The target was an ArsR family transcriptional regulator from Desulfovibrionaceae.

Target sequence: MPPASKFDAMKLRTMITEGKTAQQIIDAFEIDKVTLKAHLLKLMQMDEKFYKIEGMGDRAVSGNAKFGTTGLRLSPTLMSNYGFSQGDEFKVSCLEEGKIVLEKKSS

Starting minibinder sequence: SYRYRRLMDVRFRARGRNYSVRIVRRRDLRTGRISYILYMNPDGIIVRVKSLRLLMPIFIMLKQNLN

All structures and binding outcomes here were computed, and none was measured experimentally.

## Step 1: positions 47, 54 and 64

For target binding, changing binder Val47 to Glu, Leu54 to Ala and Gln64 to Gly was predicted to be highly detrimental. Val47 had rested on target Leu41 and Gln45, Leu54 had covered target Glu48, Lys49 and Phe50, and Gln64 had hydrogen-bonded to the target's Arg59 backbone. No reliable complex emerged, perhaps because nonpolar packing was lost.

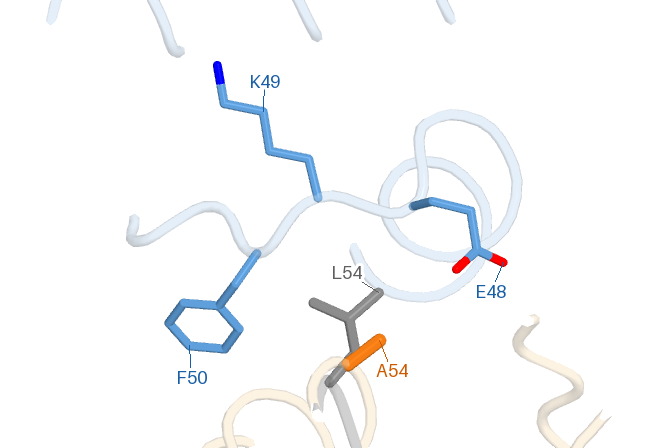
Leu54 to Ala overlaid on the earlier pose, with the old side chain gray, the new one orange, and target Glu48, Lys49 and Phe50 blue. In every panel, a dashed line is a polar contact in that particular model; the text goes by what most predictions agree on, which may be fewer bonds.

## Step 2: positions 47, 53 and 64

In silico, changing binder Val47 to Leu, Arg53 to Val and Gln64 to Val lowered affinity. Arg53 had only grazed target Glu48. Valine could not replace Gln64's side-chain hydrogen bond, and leucine suits strands less than valine does, but the variant's placement was too uncertain to assign a cause.

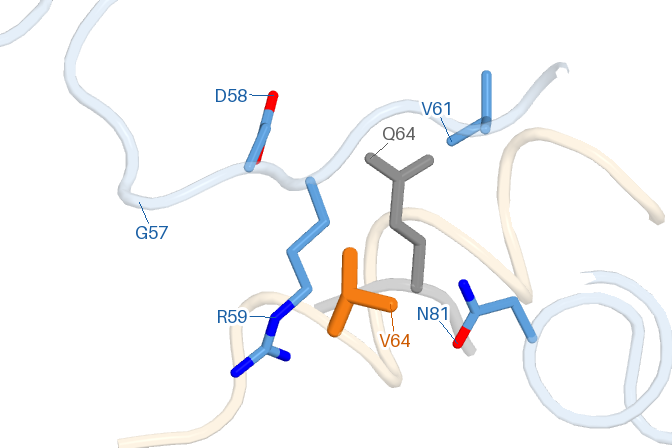
Gln64 to Val near target Arg59, Val61 and Asn81.

## Step 3: position 47

After binder Val47 was changed to Thr, predicted binding deteriorated sharply. The binder no longer docked convincingly. Threonine keeps valine's shape but swaps a methyl for a hydroxyl, suggesting that this strand position beside target Leu41 and Gln45 needed to be nonpolar.

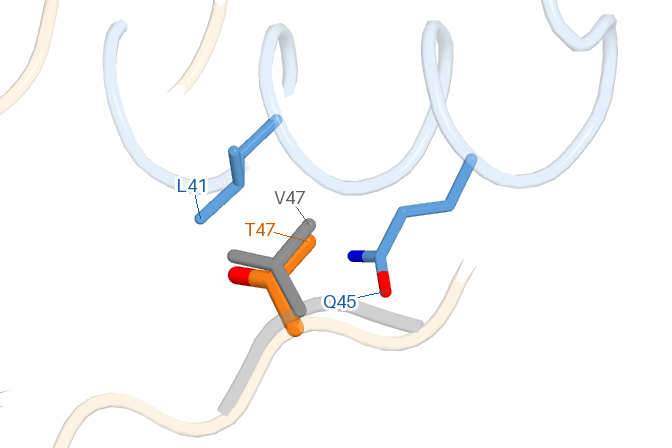
Val47 to Thr overlaid on the earlier pose, beside target Leu41 and Gln45.

## Step 4: positions 53, 54 and 57

The binder's helix received three changes: Arg53 to Glu, Leu54 to Tyr and Pro57 to Lys. The computed outcome was a steep decline in binding. Leu54 and Pro57 had both touched target Phe50. Tyrosine may have crowded that patch, or glutamate repelled target Glu48, though no dependable structure showed either.

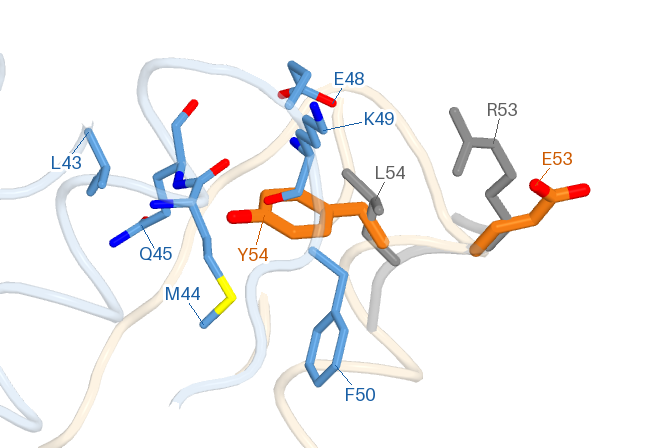
Arg53 to Glu and Leu54 to Tyr overlaid on the earlier pose, near target Glu48, Lys49 and Phe50.

## Step 5: positions 45, 49 and 61

Changing Ile45 to Met, Val49 to Thr and Met61 to Leu left the binder much weaker in prediction. Val49 had leaned on target Gln45, and Met61 on target Leu40 and Met44. The new arrangement was unresolved, but a more polar strand and leucine's shorter reach were plausible costs.

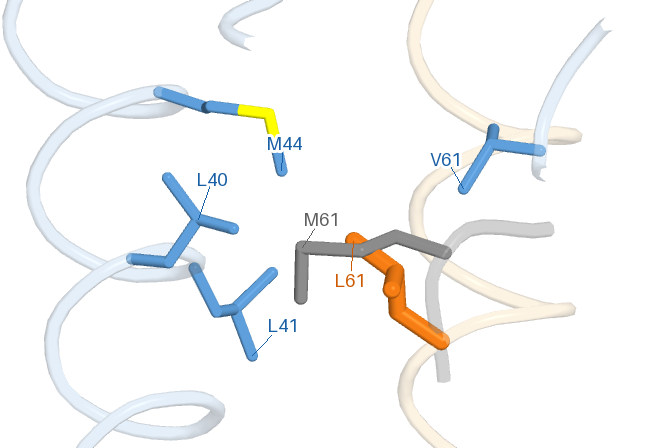
Met61 to Leu near target Leu40, Leu41 and Met44.

## Step 6: positions 49 and 57

For modelled binding, changing binder Val49 to Tyr and Pro57 to Met was very harmful. These compact residues had sat against target Gln45 and Phe50, respectively. Their larger replacements may not have fitted, and no trustworthy binding mode appeared.

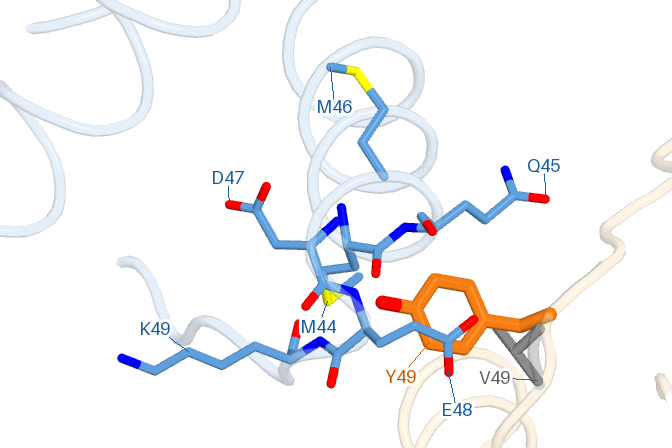
Val49 to Tyr overlaid on the earlier pose, near target Gln45 and Glu48.

## Step 7: positions 54 and 57

Changing binder Leu54 to Phe and Pro57 to Val was expected to reduce affinity. Both positions had contacted target Phe50 and both stayed nonpolar, yet docking became uncertain. Shape apparently mattered here as well as hydrophobicity.

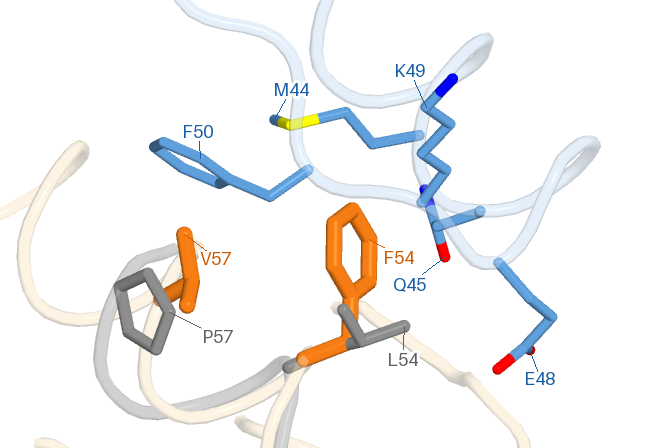
Leu54 to Phe and Pro57 to Val overlaid on the earlier pose, beside target Glu48, Lys49 and Phe50.

## Step 8: positions 50 and 58

After binder Lys50 was changed to His and Ile58 to Met, computed binding worsened. Lys50 had held target Glu48 through packing and a backbone hydrogen bond, while Ile58 had met target Met44. Flexible methionine may have packed less snugly, but the complex could not be modelled reliably. The starting design remained the current lead.

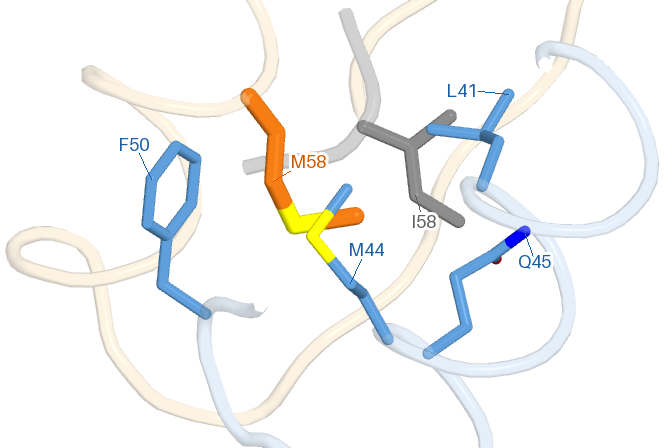
Ile58 to Met near target Met44 and Phe50.

## Step 9: positions 61 and 67

Two changes were made to the binder: Met61 to Phe and Asn67 to Ser. The predicted outcome was improved binding, and this became the current lead.

Where methionine had reached target Leu40 and Met44, the ring also touched target Lys37, Leu41, Phe50 and Met56, probably filling a largely hydrophobic patch more completely. Binder residue 67 went from brushing target Arg59 to brushing Lys37. The binder shifted, and its Ser51 lost a backbone hydrogen bond to target Glu48.

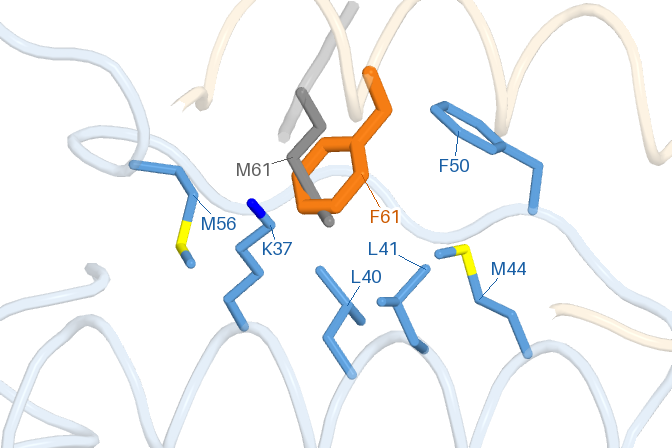
Met61 to Phe among target Lys37, Leu40, Leu41, Met44, Phe50 and Met56.

## Step 10: positions 46 and 64

Changing Ile46 to Trp and Gln64 to Leu gave a far weaker predicted binder. Residue 46 only skimmed target Gln45, before and after. Gln64 had no stable contact in the current lead, whereas leucine lay against target Val61, Asn81 and Tyr82. These contacts did not explain the decline.

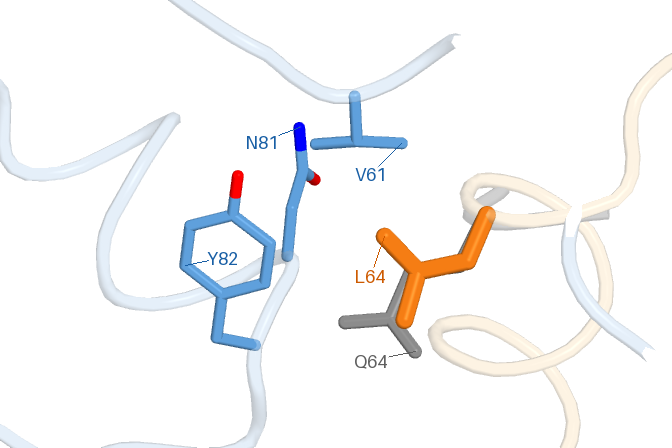
Gln64 to Leu near target Val61, Asn81 and Tyr82, with the old binder overlaid on the new pose.

## Step 11: positions 45, 47 and 50

As far as computed binding went, changing binder Ile45 to Val, Val47 to Ile and Lys50 to Glu was detrimental. Residue 45 lost its faint contacts, Ile47 reached target Leu41 as well as Gln45, and binder Ser51 regained its hydrogen bond. Glu50 kept the backbone bond to target Glu48 but stopped packing against it, possibly because the like charges repelled.

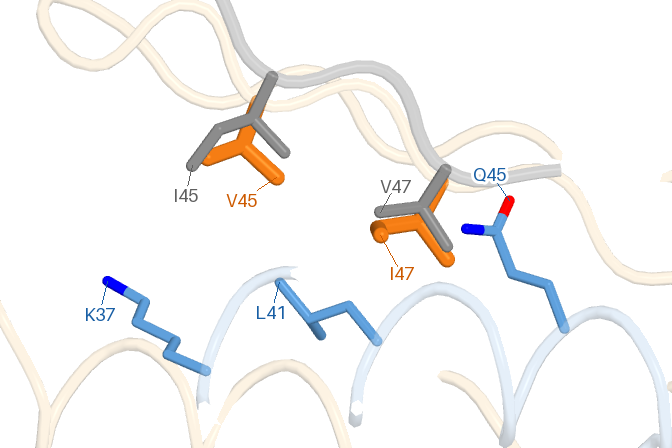
Val47 to Ile and Ile45 to Val near target Lys37, Leu41 and Gln45.

## Step 12: position 50

In silico, changing binder Lys50 to Gln left affinity about the same, so it was not kept. Although the binder moved, glutamine preserved both the backbone bond and the packing with target Glu48. A positive charge therefore seemed dispensable here.

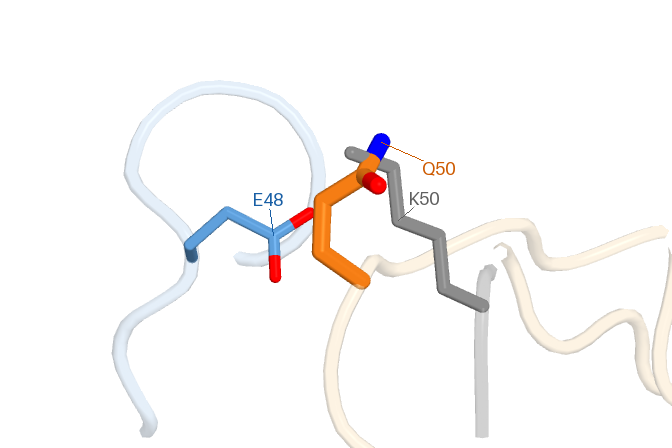
Lys50 to Gln beside target Glu48.

## Step 13: positions 45, 61 and 66

After binder Ile45 was changed to Gln, Phe61 to Lys and Leu66 to Tyr, predicted binding fell steeply. No credible complex formed. Ile45 and Leu66 had made only marginal contacts, so the likeliest cause was placing a charge where Phe61 had nestled among hydrophobic target residues.

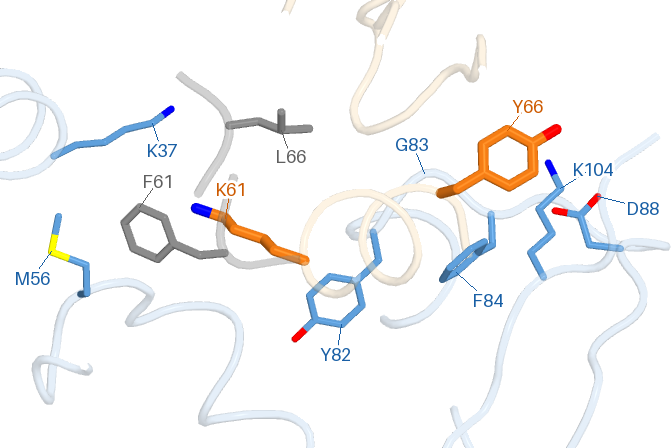
Phe61 to Lys and Leu66 to Tyr overlaid on the earlier pose, with target Lys37, Met56 and Tyr82.

## Step 14: position 67

One change was made to the binder: Ser67 to Asn. The outcome for modelled binding was an improvement, and the change was carried forward. Serine had hardly reached target Lys37, while the longer asparagine hydrogen-bonded to it. The current lead now differed from the start only by Met61 to Phe, which isolated that change as a predicted gain.

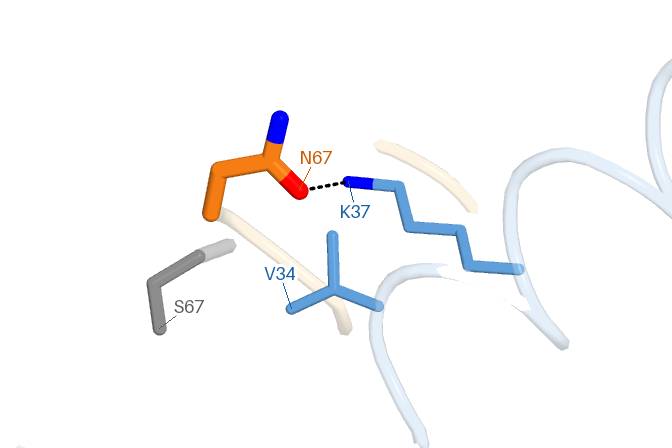
Ser67 to Asn near target Val34 and Lys37.

## Step 15: positions 46 and 48

Changing Ile46 to Thr and Arg48 to Tyr left the binder about equally good in prediction, and neither was kept. Residue 46 still grazed target Gln45, and Tyr48 retained the bond to it, presumably because that bond used the binder's backbone. Elsewhere, binder Asp43 gained a salt bridge with target Lys37, while binder Val49 lost its packing on target Gln45.

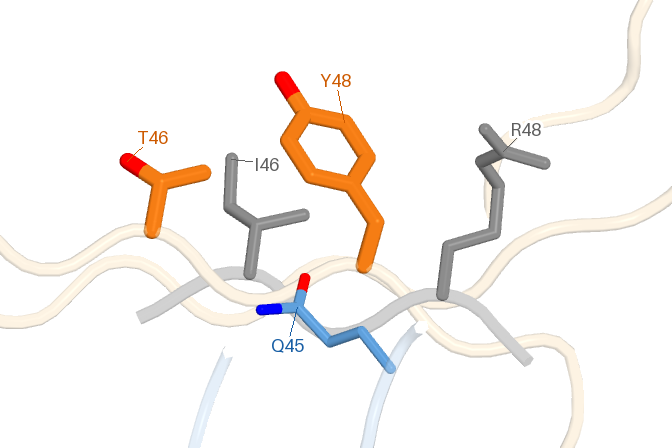
Arg48 to Tyr and Ile46 to Thr beside target Gln45.

## Step 16: positions 15 and 58

For target binding, changing binder Arg15 to Ser and Ile58 to Phe was predicted to be severely damaging. Arg15 had no lasting target contact, whereas Ile58 had fitted against target Met44 and Phe50. A ring there may have overfilled the space beside binder Phe61, although the variant could not be placed with confidence.

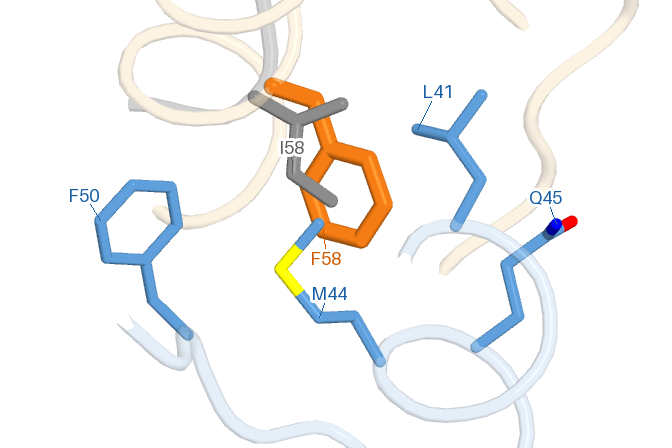
Ile58 to Phe overlaid on the earlier pose, near target Met44 and Phe50.

## Step 17: positions 50, 57 and 64

Changing binder Lys50 to Arg, Pro57 to Lys and Gln64 to Arg raised the computed affinity, and all three entered the current lead. Arg50 added a salt bridge to the existing contacts with target Glu48, which binder Val49 now touched too. Lys57 stayed against target Phe50, and residue 64 lost its slight contact with target Asn81.

The salt bridge was a plausible contributor, but no variant isolated it. Lys57 had also appeared in step 4, suggesting that its companion changes, or the different background, caused that decline.

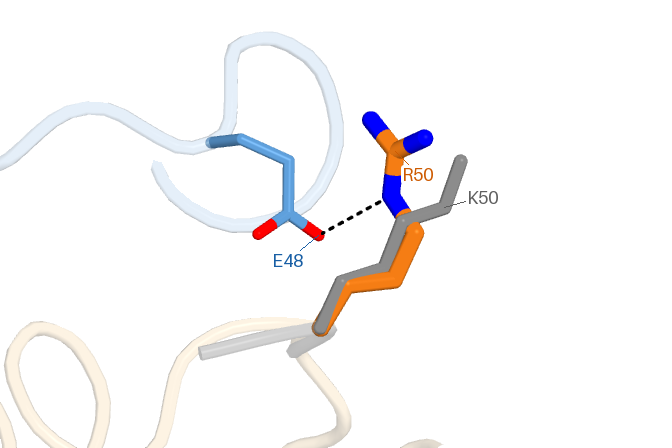
Lys50 to Arg beside target Glu48, with the old binder overlaid on the new pose.

## The best design and what the target favored

The best design came from step 17: SYRYRRLMDVRFRARGRNYSVRIVRRRDLRTGRISYILYMNPDGIIVRVRSLRLLMKIFIFLKRNLN

It carried Lys50 to Arg, Pro57 to Lys, Met61 to Phe and Gln64 to Arg. It was predicted to bind far better than the start, with a confidently modelled interface.

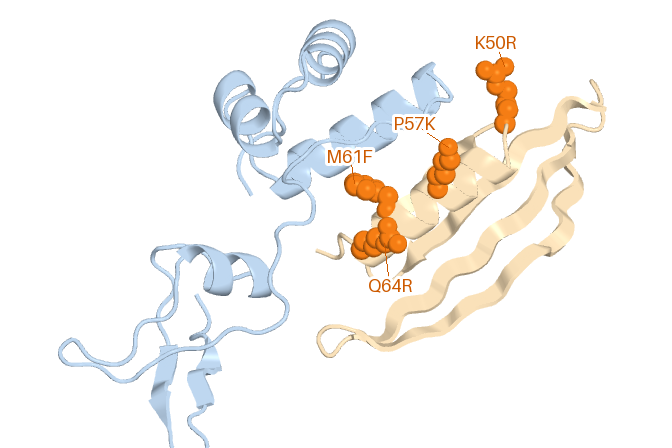
The final complex, with the target pale blue, the binder pale orange and side chains that differ from the start as orange spheres.

The predictions favored a binder helix with an aromatic ring at 61, facing target Lys37, Leu40, Phe50 and Met56. Beside it, the aliphatic Leu54, Ile58 and Leu62 covered target Phe50, Met44 and Leu41, respectively. On the binder's strand, they favored small, nonpolar valines at 47 and 49, flanking a backbone hydrogen bond from residue 48 to target Gln45. Polar contacts completed the interface, with binder Arg50 pairing with target Glu48 and binder Asn67 bonding to target Lys37.

The clearest thing to avoid was polarity at binder position 47. Less certainly, since these changes came in groups, the predictions disfavored larger side chains at 47, aromatic rings at 49, 54 or 58, acidic residues near target Glu48, and a charge at binder position 61.